Designing a small binder for the KstR2 C-terminal domain

The target is the HTH-type transcriptional repressor KstR2 C-terminal domain-containing protein from Bacteria candidate phyla.

Target sequence: MSLGATYQAKRAEVAGRFAALIQGCLDEAVAEGSIAALDTRVATLAWLGAVNEVVIQWLHGGIDDLRGTIPALTRLLLRSIGA

Starting binder: MKKISKKAELAVELALLGGLLTALFKKYEKSGVKDEDKEEFEEQAKKIYKAFKKKVKDIADEDDLELIEEIIKSWIDLVKLIIEEKQ

Backbone model:
Amino acid sequence: MSLGATYQAKRAEVAGRFAALIQGCLDEAVAEGSIAALDTRVATLAWLGAVNEVVIQWLHGGIDDLRGTIPALTRLLLRSIGA
Amino acid sequence: MKKISKKAELAVELALLGGLLTALFKKYEKSGVKDEDKEEFEEQAKKIYKAFKKKVKDIADEDDLELIEEIIKSWIDLVKLIIEEKQ
Repeated sequence: MSLGATYQAKRAEVAGRFAALIQGCLDEAVAEGSIAALDTRVATLAWLGAVNEVVIQWLHGGIDDLRGTIPALTRLLLRSIGA
Repeated sequence: MKKISKKAELAVELALLGGLLTALFKKYEKSGVKDEDKEEFEEQAKKIYKAFKKKVKDIADEDDLELIEEIIKSWIDLVKLIIEEKQ
């Protein structure tokens, strides 16, 4: 097995563990009644996609002020789960 | 006074952390990865993680922080190996 294939498998594993942490936190919030039930897998994927796109746009000059953008992004994510 | 779930807040901060670290790696991947980028990447990644820890110190328990740190260290090491491979 080439190093590239091994790295891609490990990359997928690490990314999966990170996504599972996020989803686990959302699942606990649902279980404790802090937020209403929702599809936490879809929410996790949507959140990661939204954050990734905003930061990539900042890197390519599409967004001038990432620091000023983070509070708005945080509010959007929280509102998307009813928080 | 608004009551926000600590777990929901932690989840948001984790998503932000993941996005910032991924974007940092994409920056190097797009410009071409070089040996000298390994230390710069590690330095910037640690800076992002330190800011994250400061933001979540009052909402994450020790078990959460230990697991998050382990994953972030593994991610940093993996990216450094990818940079090494692409030379």

Every structure and binding outcome here is a computer prediction, and none has been measured in the laboratory.

We begin with four swaps in the binder, A15→S/T22→V/K27→R/L81→V. This variant is predicted to bind about as strongly as the start. In the first helix, positions 15 and 22 only graze the target before and after, while 27 gives up a faint touch on target L59. Position 81, in the third helix, stays clear. These marginal sites seem tolerant, and the start remains our working design.

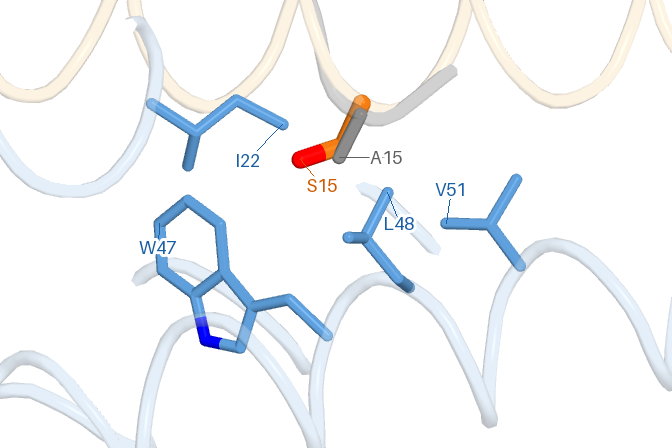
A15→S beside target I22, W47, L48 and V51, with the old side chain gray, the new one orange and target residues blue. These views use one predicted model apiece and draw its polar contacts as dashes; the text counts only contacts that most of the models share.

Next we examine V12→L/L81→V. Predicted binding is essentially unaffected. Leucine at 12, in the first helix, rests on the same largely hydrophobic patch as valine did: target W47, T74, L77 and L78. V81 picks up target Y7, while binder L16 loses target L73. Either greasy side chain appears to serve at 12, and we keep the start.

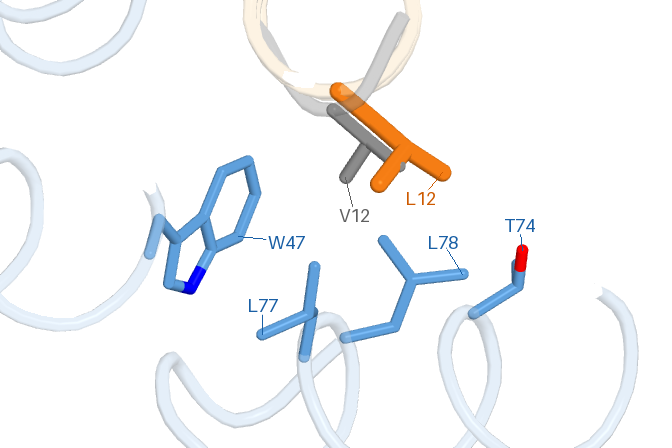
V12→L with target W47, T74, L77 and L78.

For V12→S/K27→R/L78→D/E85→Q, predicted affinity falls sharply. Serine at 12 no longer reaches target T74 or L77. In the third helix, binder L78 lay against target Y7, K10 and R11, whereas aspartate offers only a salt bridge to K10. Long charged side chains have greasy stems that leucine can cover, so lost hydrophobic contact at both sites is a plausible cause.

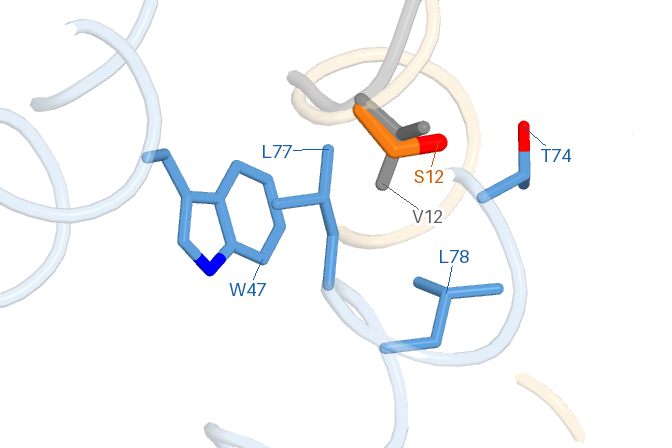
V12→S with target W47, T74, L77 and L78.

Introduced into the start, I71→A/K86→N is a predicted improvement. Isoleucine at 71, in the third helix, touched target R17 and L21; alanine touches R17 and F18. Binder L21 also gains target F18, though binder L14 loses it, and N86 merely brushes target L3. A smaller side chain may let the helices settle closer, but the swaps are not tested apart. This becomes the working design.

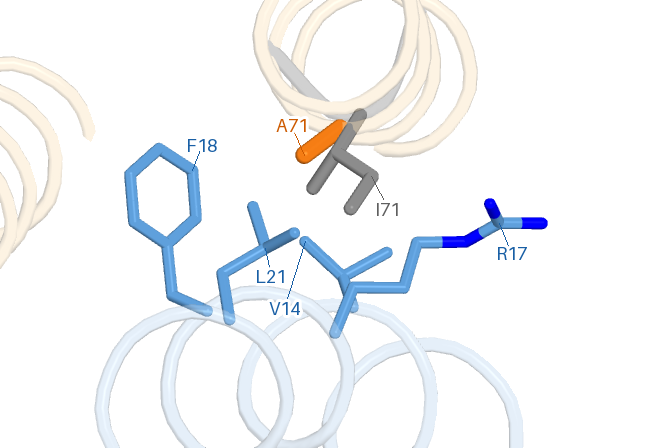
I71→A with target V14, R17, F18 and L21.

With K26→Q/L67→W/I72→V/L81→M, the modelled grip loosens greatly. Glutamine at 26, in the first helix, removes a like-charge encounter with target R11 and meets I56, which looks helpful. However, methionine at 81 loses target Y7 and only skims K10, and the much bulkier W67 finds just the target L21 that leucine already reached. The contacts do not single out a cause.

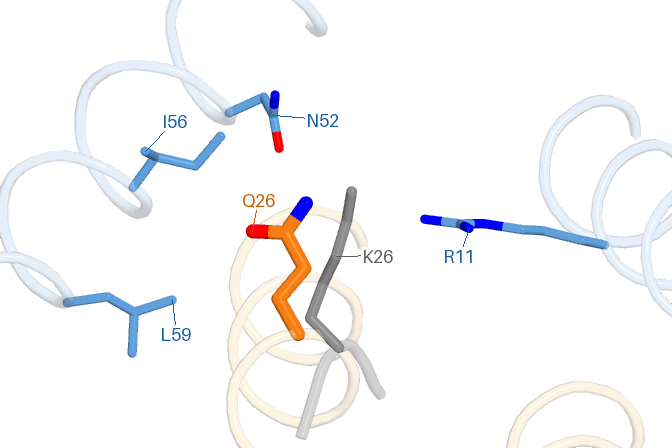
K26→Q with target R11, N52, I56 and L59.

The S5→L/L16→F/E29→D/S74→I variant is predicted to bind far less strongly. Leucine at 5, in the opening loop, cannot make serine's hydrogen bond to target E32. Shortening binder E29 costs a hydrogen bond to target Y7 and a salt bridge to R11. F16 adds target I70 and I74 leans on target R17, so the polar losses may outweigh these hydrophobic gains.

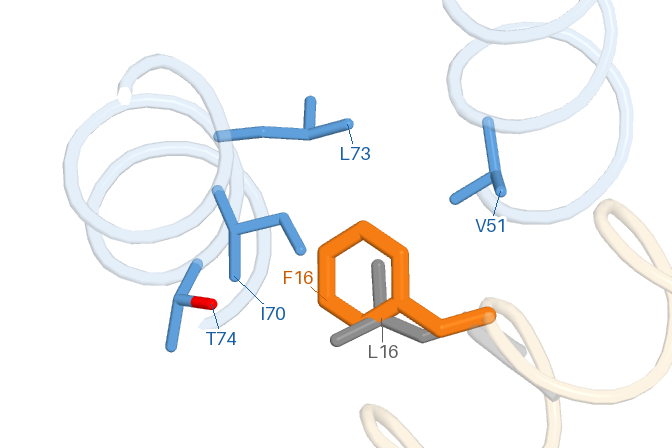
L16→F with target V51, I70, L73 and T74.

Now consider L14→I/F25→L/K30→E/L81→V. Predicted binding is enhanced. Isoleucine at 14, in the first helix, keeps target L21 and I22 and adds F18, suggesting that its branched shape suits this hydrophobic patch. E30 hydrogen-bonds to target H60, where lysine had no lasting contact. L25 lets go of target Y7, while V81 holds Y7 and trades K10 for T6. The credit belongs to the group, and all four enter the working design.

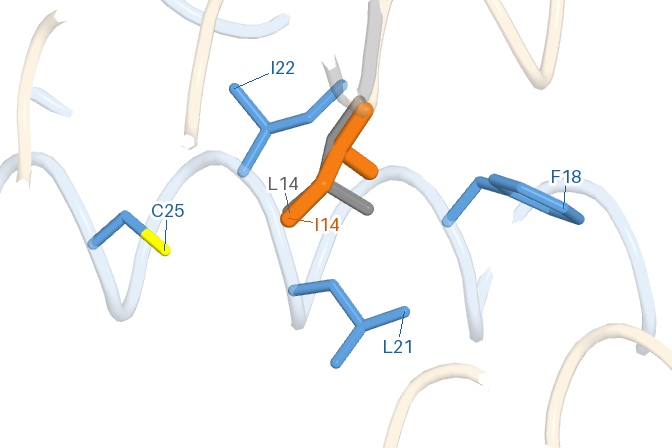
L14→I with target F18, L21, I22 and C25.

For A23→M/E30→A/L67→M/L78→H, expected affinity drops steeply. Methionine at 23 extends from target V55 to W58 and L59, and M67 keeps target L21. But alanine at 30 gives up the bond to target H60, and histidine at 78 loses target Y7, R11 and V14, touching only K10 and E13. Once again, a polar residue seems a poor substitute for that leucine.

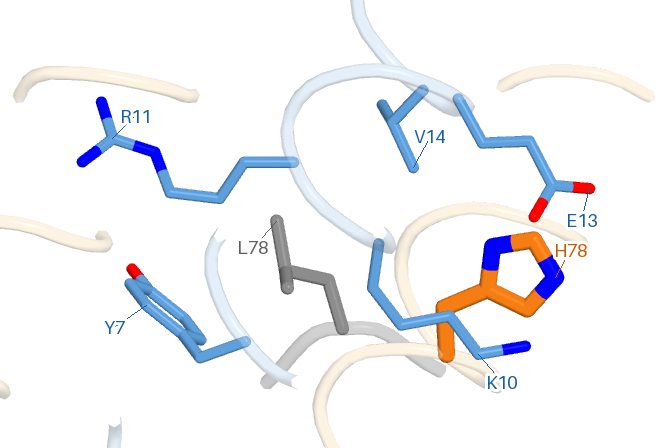
L78→H with target Y7, K10, R11, E13 and V14.

Put into the working design, I4→M/L17→G/T22→S/I72→K is a predicted setback. Methionine in the opening loop keeps isoleucine's contact with target L78, and S22 gains a hydrogen bond to target R11. Glycine at 17, though, has no side chain to cover target F18, and it tends to destabilize helices. Lysine at 72 also drops a light touch on F18, so uncovering that ring may be the cost.

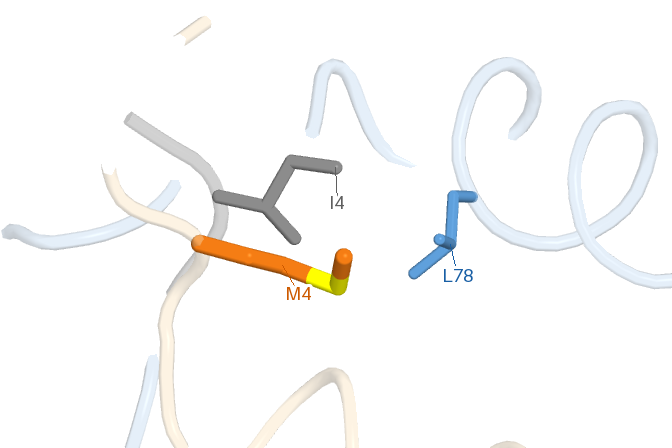
I4→M with target L78.

With A11→R/K26→A/K27→H/E29→R, all in the first helix, the computed grip slackens badly. The binder shifts on the target. Alanine at 11 sat against target L26 and W47; arginine instead reaches C25, E28 and the backbone of L21, and binder K7 loses its salt bridge to target E28. H27 gains contacts around target V55, while R29 loses the hydrogen bond to target Y7. Perhaps arginine cannot fit where alanine did.

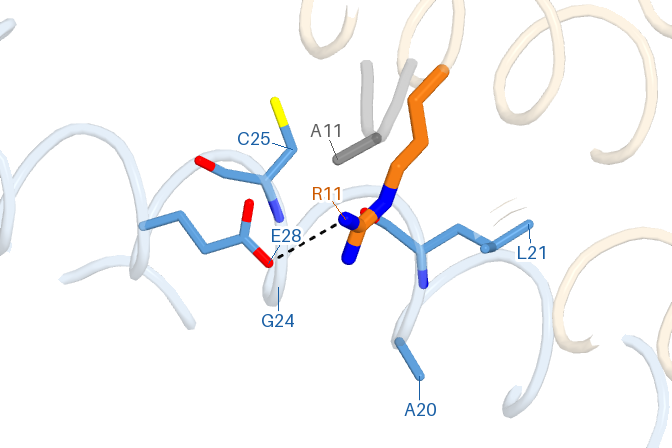
A11→R with target A20, L21, G24, C25 and E28, the old binder laid onto the new pose.

The L16→Y/G18→N/I68→V/S74→L variant is predicted to bind more strongly. Leucine at 16, in the first helix, touched target V51. Tyrosine keeps it, adds I70 and L73, and hydrogen-bonds to T74 and the backbone of I70 and T74. A ring tipped with a hydroxyl seems well matched to a greasy site with polar partners nearby. N18 settles against target F18 and L74 spans target E13 and R17, while V68 eases off target L21. No swap is isolated, and all four join the working design.

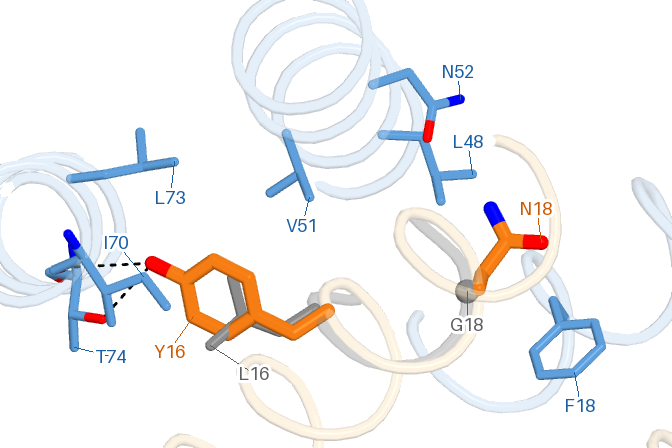
L16→Y and G18→N with target F18, V51, N52, I70, L73 and T74.

We turn to I14→E/E70→S. Predicted binding is diminished. Glutamate at 14 keeps target L21 but loses F18 and I22, bringing a charge to a hydrophobic patch. Serine at 70, in the third helix, turns a faint contact with target R17 into a hydrogen bond, which apparently does not make up the difference.

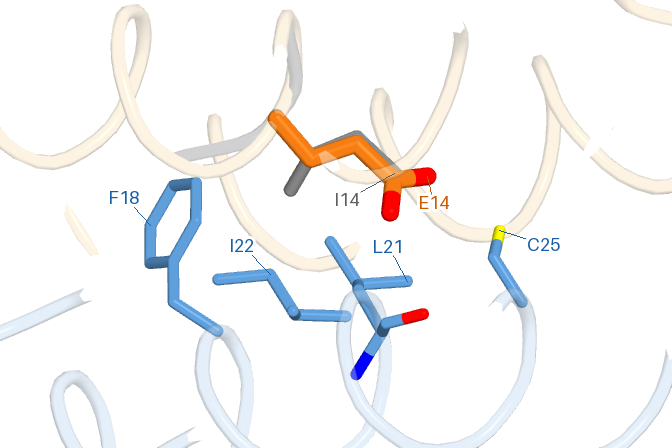
I14→E with target F18, L21, I22 and C25.

For K7→V/A11→K, predicted affinity falls a long way. The binder has no reliable placement, so we can reason only from the old contacts. K7, in the first helix, lay along target E28 and A29 and formed a salt bridge with E28, which valine cannot do. Lysine at 11 puts a long charged chain where alanine met target L26, echoing the arginine design.

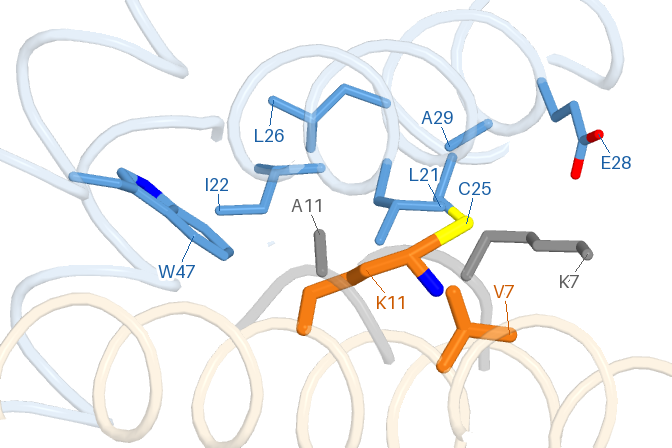
A11→K and K7→V with target C25, L26, E28, A29 and W47.

In this binder, S5→A/Y16→K/V68→R/A71→V is a large predicted setback. Lysine at 16 keeps target I70 and a hydrogen bond to T74, but loses V51, L73 and the backbone bonds. A flexible chain seems unable to stand in for the ring. V71 touches target F18 as alanine did, though it may crowd the site. R68 gains target L21, and position 5 stays marginal.

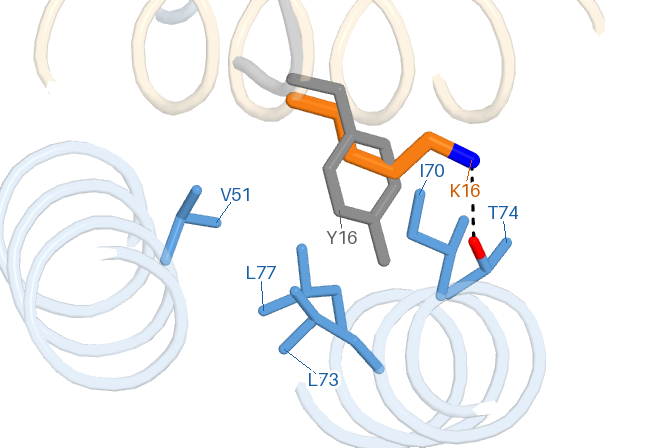
Y16→K with target V51, I70, L73, T74 and L77.

With L10→S/G19→L/L21→D/I82→F, the modelled grip weakens drastically. Again no dependable arrangement emerges. Previously binder L10 rested on target C25, binder I82 on target Y7, and G19 passed close to target V51, N52 and V55. Leucine may not fit that gap, and aspartate at 21 would bring a charge near target F18, but we cannot separate these possibilities.

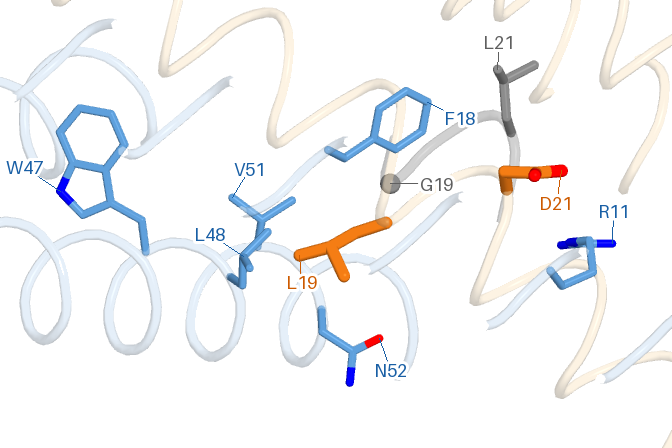
G19→L and L21→D with target F18, W47, L48, V51 and N52.

The I14→V/L21→R variant is expected to bind less strongly. Valine is one carbon smaller than isoleucine, and it keeps target I22 while losing F18 and L21. Arginine at 21, further along the first helix, lies against target V14 and F18, where leucine only grazed F18. That adds contact but sets a charge among hydrophobic groups, so either swap could be responsible.

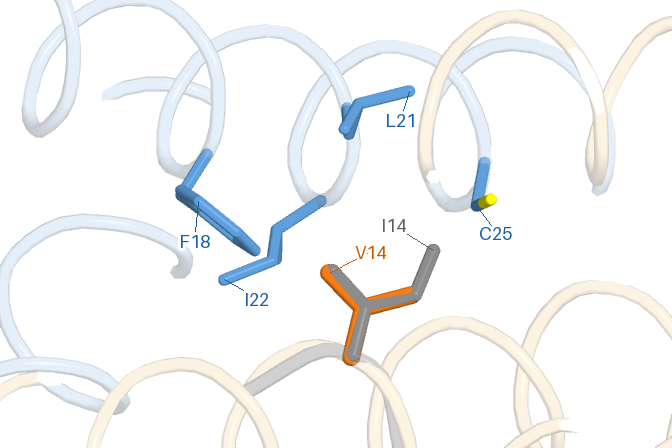
I14→V with target F18, L21, I22 and C25.

Here we look at Y16→H/E70→N/A71→W/E85→K. Computed binding is greatly diminished. Histidine at 16 keeps target I70, L73 and a hydrogen bond to T74, but loses V51 and the backbone bonds. Tryptophan at 71 spreads over target V14, R17, F18 and L21, yet binder K26 and K27 lose target I56 and L59, respectively. Its bulk may be wedging the partners apart, so more contact at one site need not help.

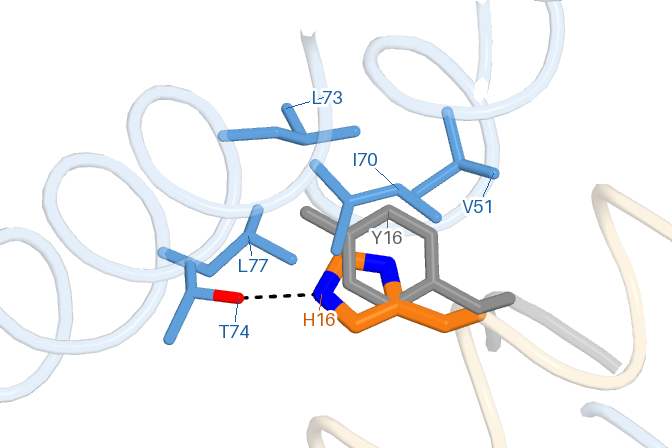
Y16→H with target V51, I70, L73, T74 and L77.

For K2→E/I14→L/L74→V/L78→N, expected affinity declines. Glutamate in the opening loop loses lysine's hydrogen bond to the backbone of target A83. Leucine at 14 misses target F18, and valine at 74 misses target R17. Asparagine at 78 hydrogen-bonds to the backbone of target K10 but abandons Y7, R11 and V14. Every swap surrenders something, so the cost may be shared.

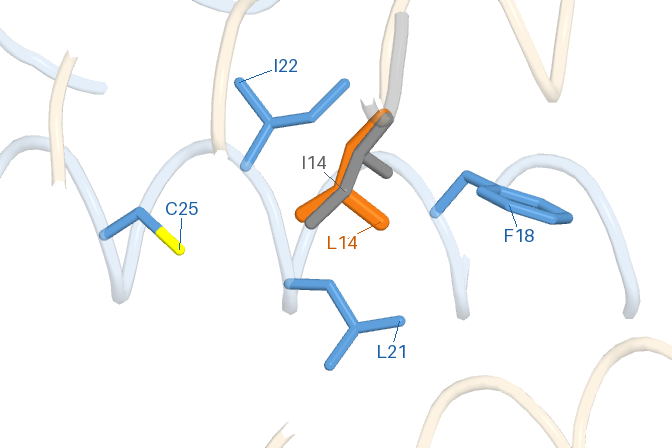
I14→L with target F18, L21, I22 and C25.

Introduced together, K7→R/A11→I/L20→A/L78→A is a major predicted setback. R7 keeps the salt bridge to target E28 but no longer lies against A29. Isoleucine at 11 adds target I22, C25 and W47 to L26, while binder Y16 loses its bond to the backbone of target I70, possibly a sign of crowding. A20 falls out of contact, and alanine at 78 reaches only target K10, leaving much of leucine's patch uncovered.

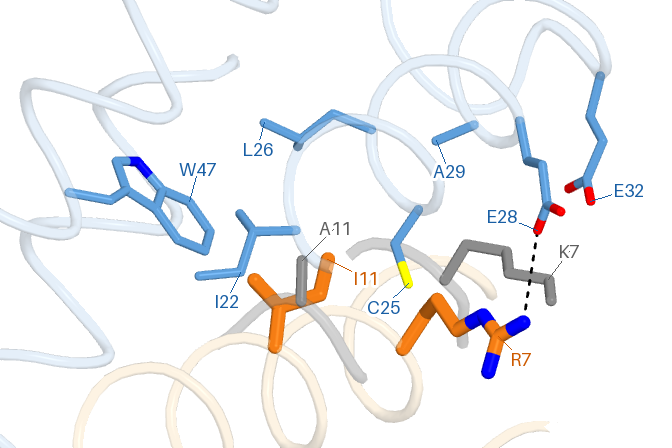
A11→I and K7→R with target I22, C25, L26, E28, A29 and W47.

The best design overall is therefore the one carrying I71→A/K86→N, L14→I/F25→L/K30→E/L81→V and L16→Y/G18→N/I68→V/S74→L. It is predicted to bind far better than the start, with a confidently modelled interface.

Final binder: MKKISKKAELAVEIAYLNGLLTALLKKYEESGVKDEDKEEFEEQAKKIYKAFKKKVKDIADEDDLELVEEAIKLWIDLVKVIIEENQ

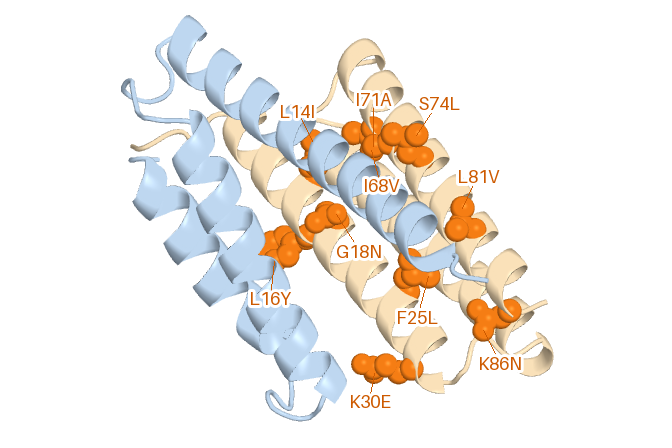
The final complex, with the target pale blue, the binder pale orange and side chains that differ from the start as orange spheres.

So what does this target want? Because the swaps came in groups, the preferences at individual positions are inferences. The predictions favor well-fitted hydrophobic side chains along the binder's first and third helices. In the first, that means valine or leucine at 12 against target W47 and L78, isoleucine at 14 against target F18, L21 and I22, and leucine at 17 over target F18. At 16 they favor tyrosine, which both covers target V51, I70 and L73 and hydrogen-bonds around T74. In the third helix they favor leucine at 74 across target E13 and R17, and leucine at 78 across target Y7, K10, R11 and V14.

Around this core, the predictions favor keeping the polar links from binder K2 to target A83, K7 to target E28, E29 to target Y7 and E30 to target H60. They also favor small residues where space seems tight: alanine at 11 and 71, and, more tentatively, glycine at 19. Avoid enlarging those positions, putting charge at 14 or 21, or giving up the leucine at 78, even when the replacement offers a new hydrogen bond or salt bridge.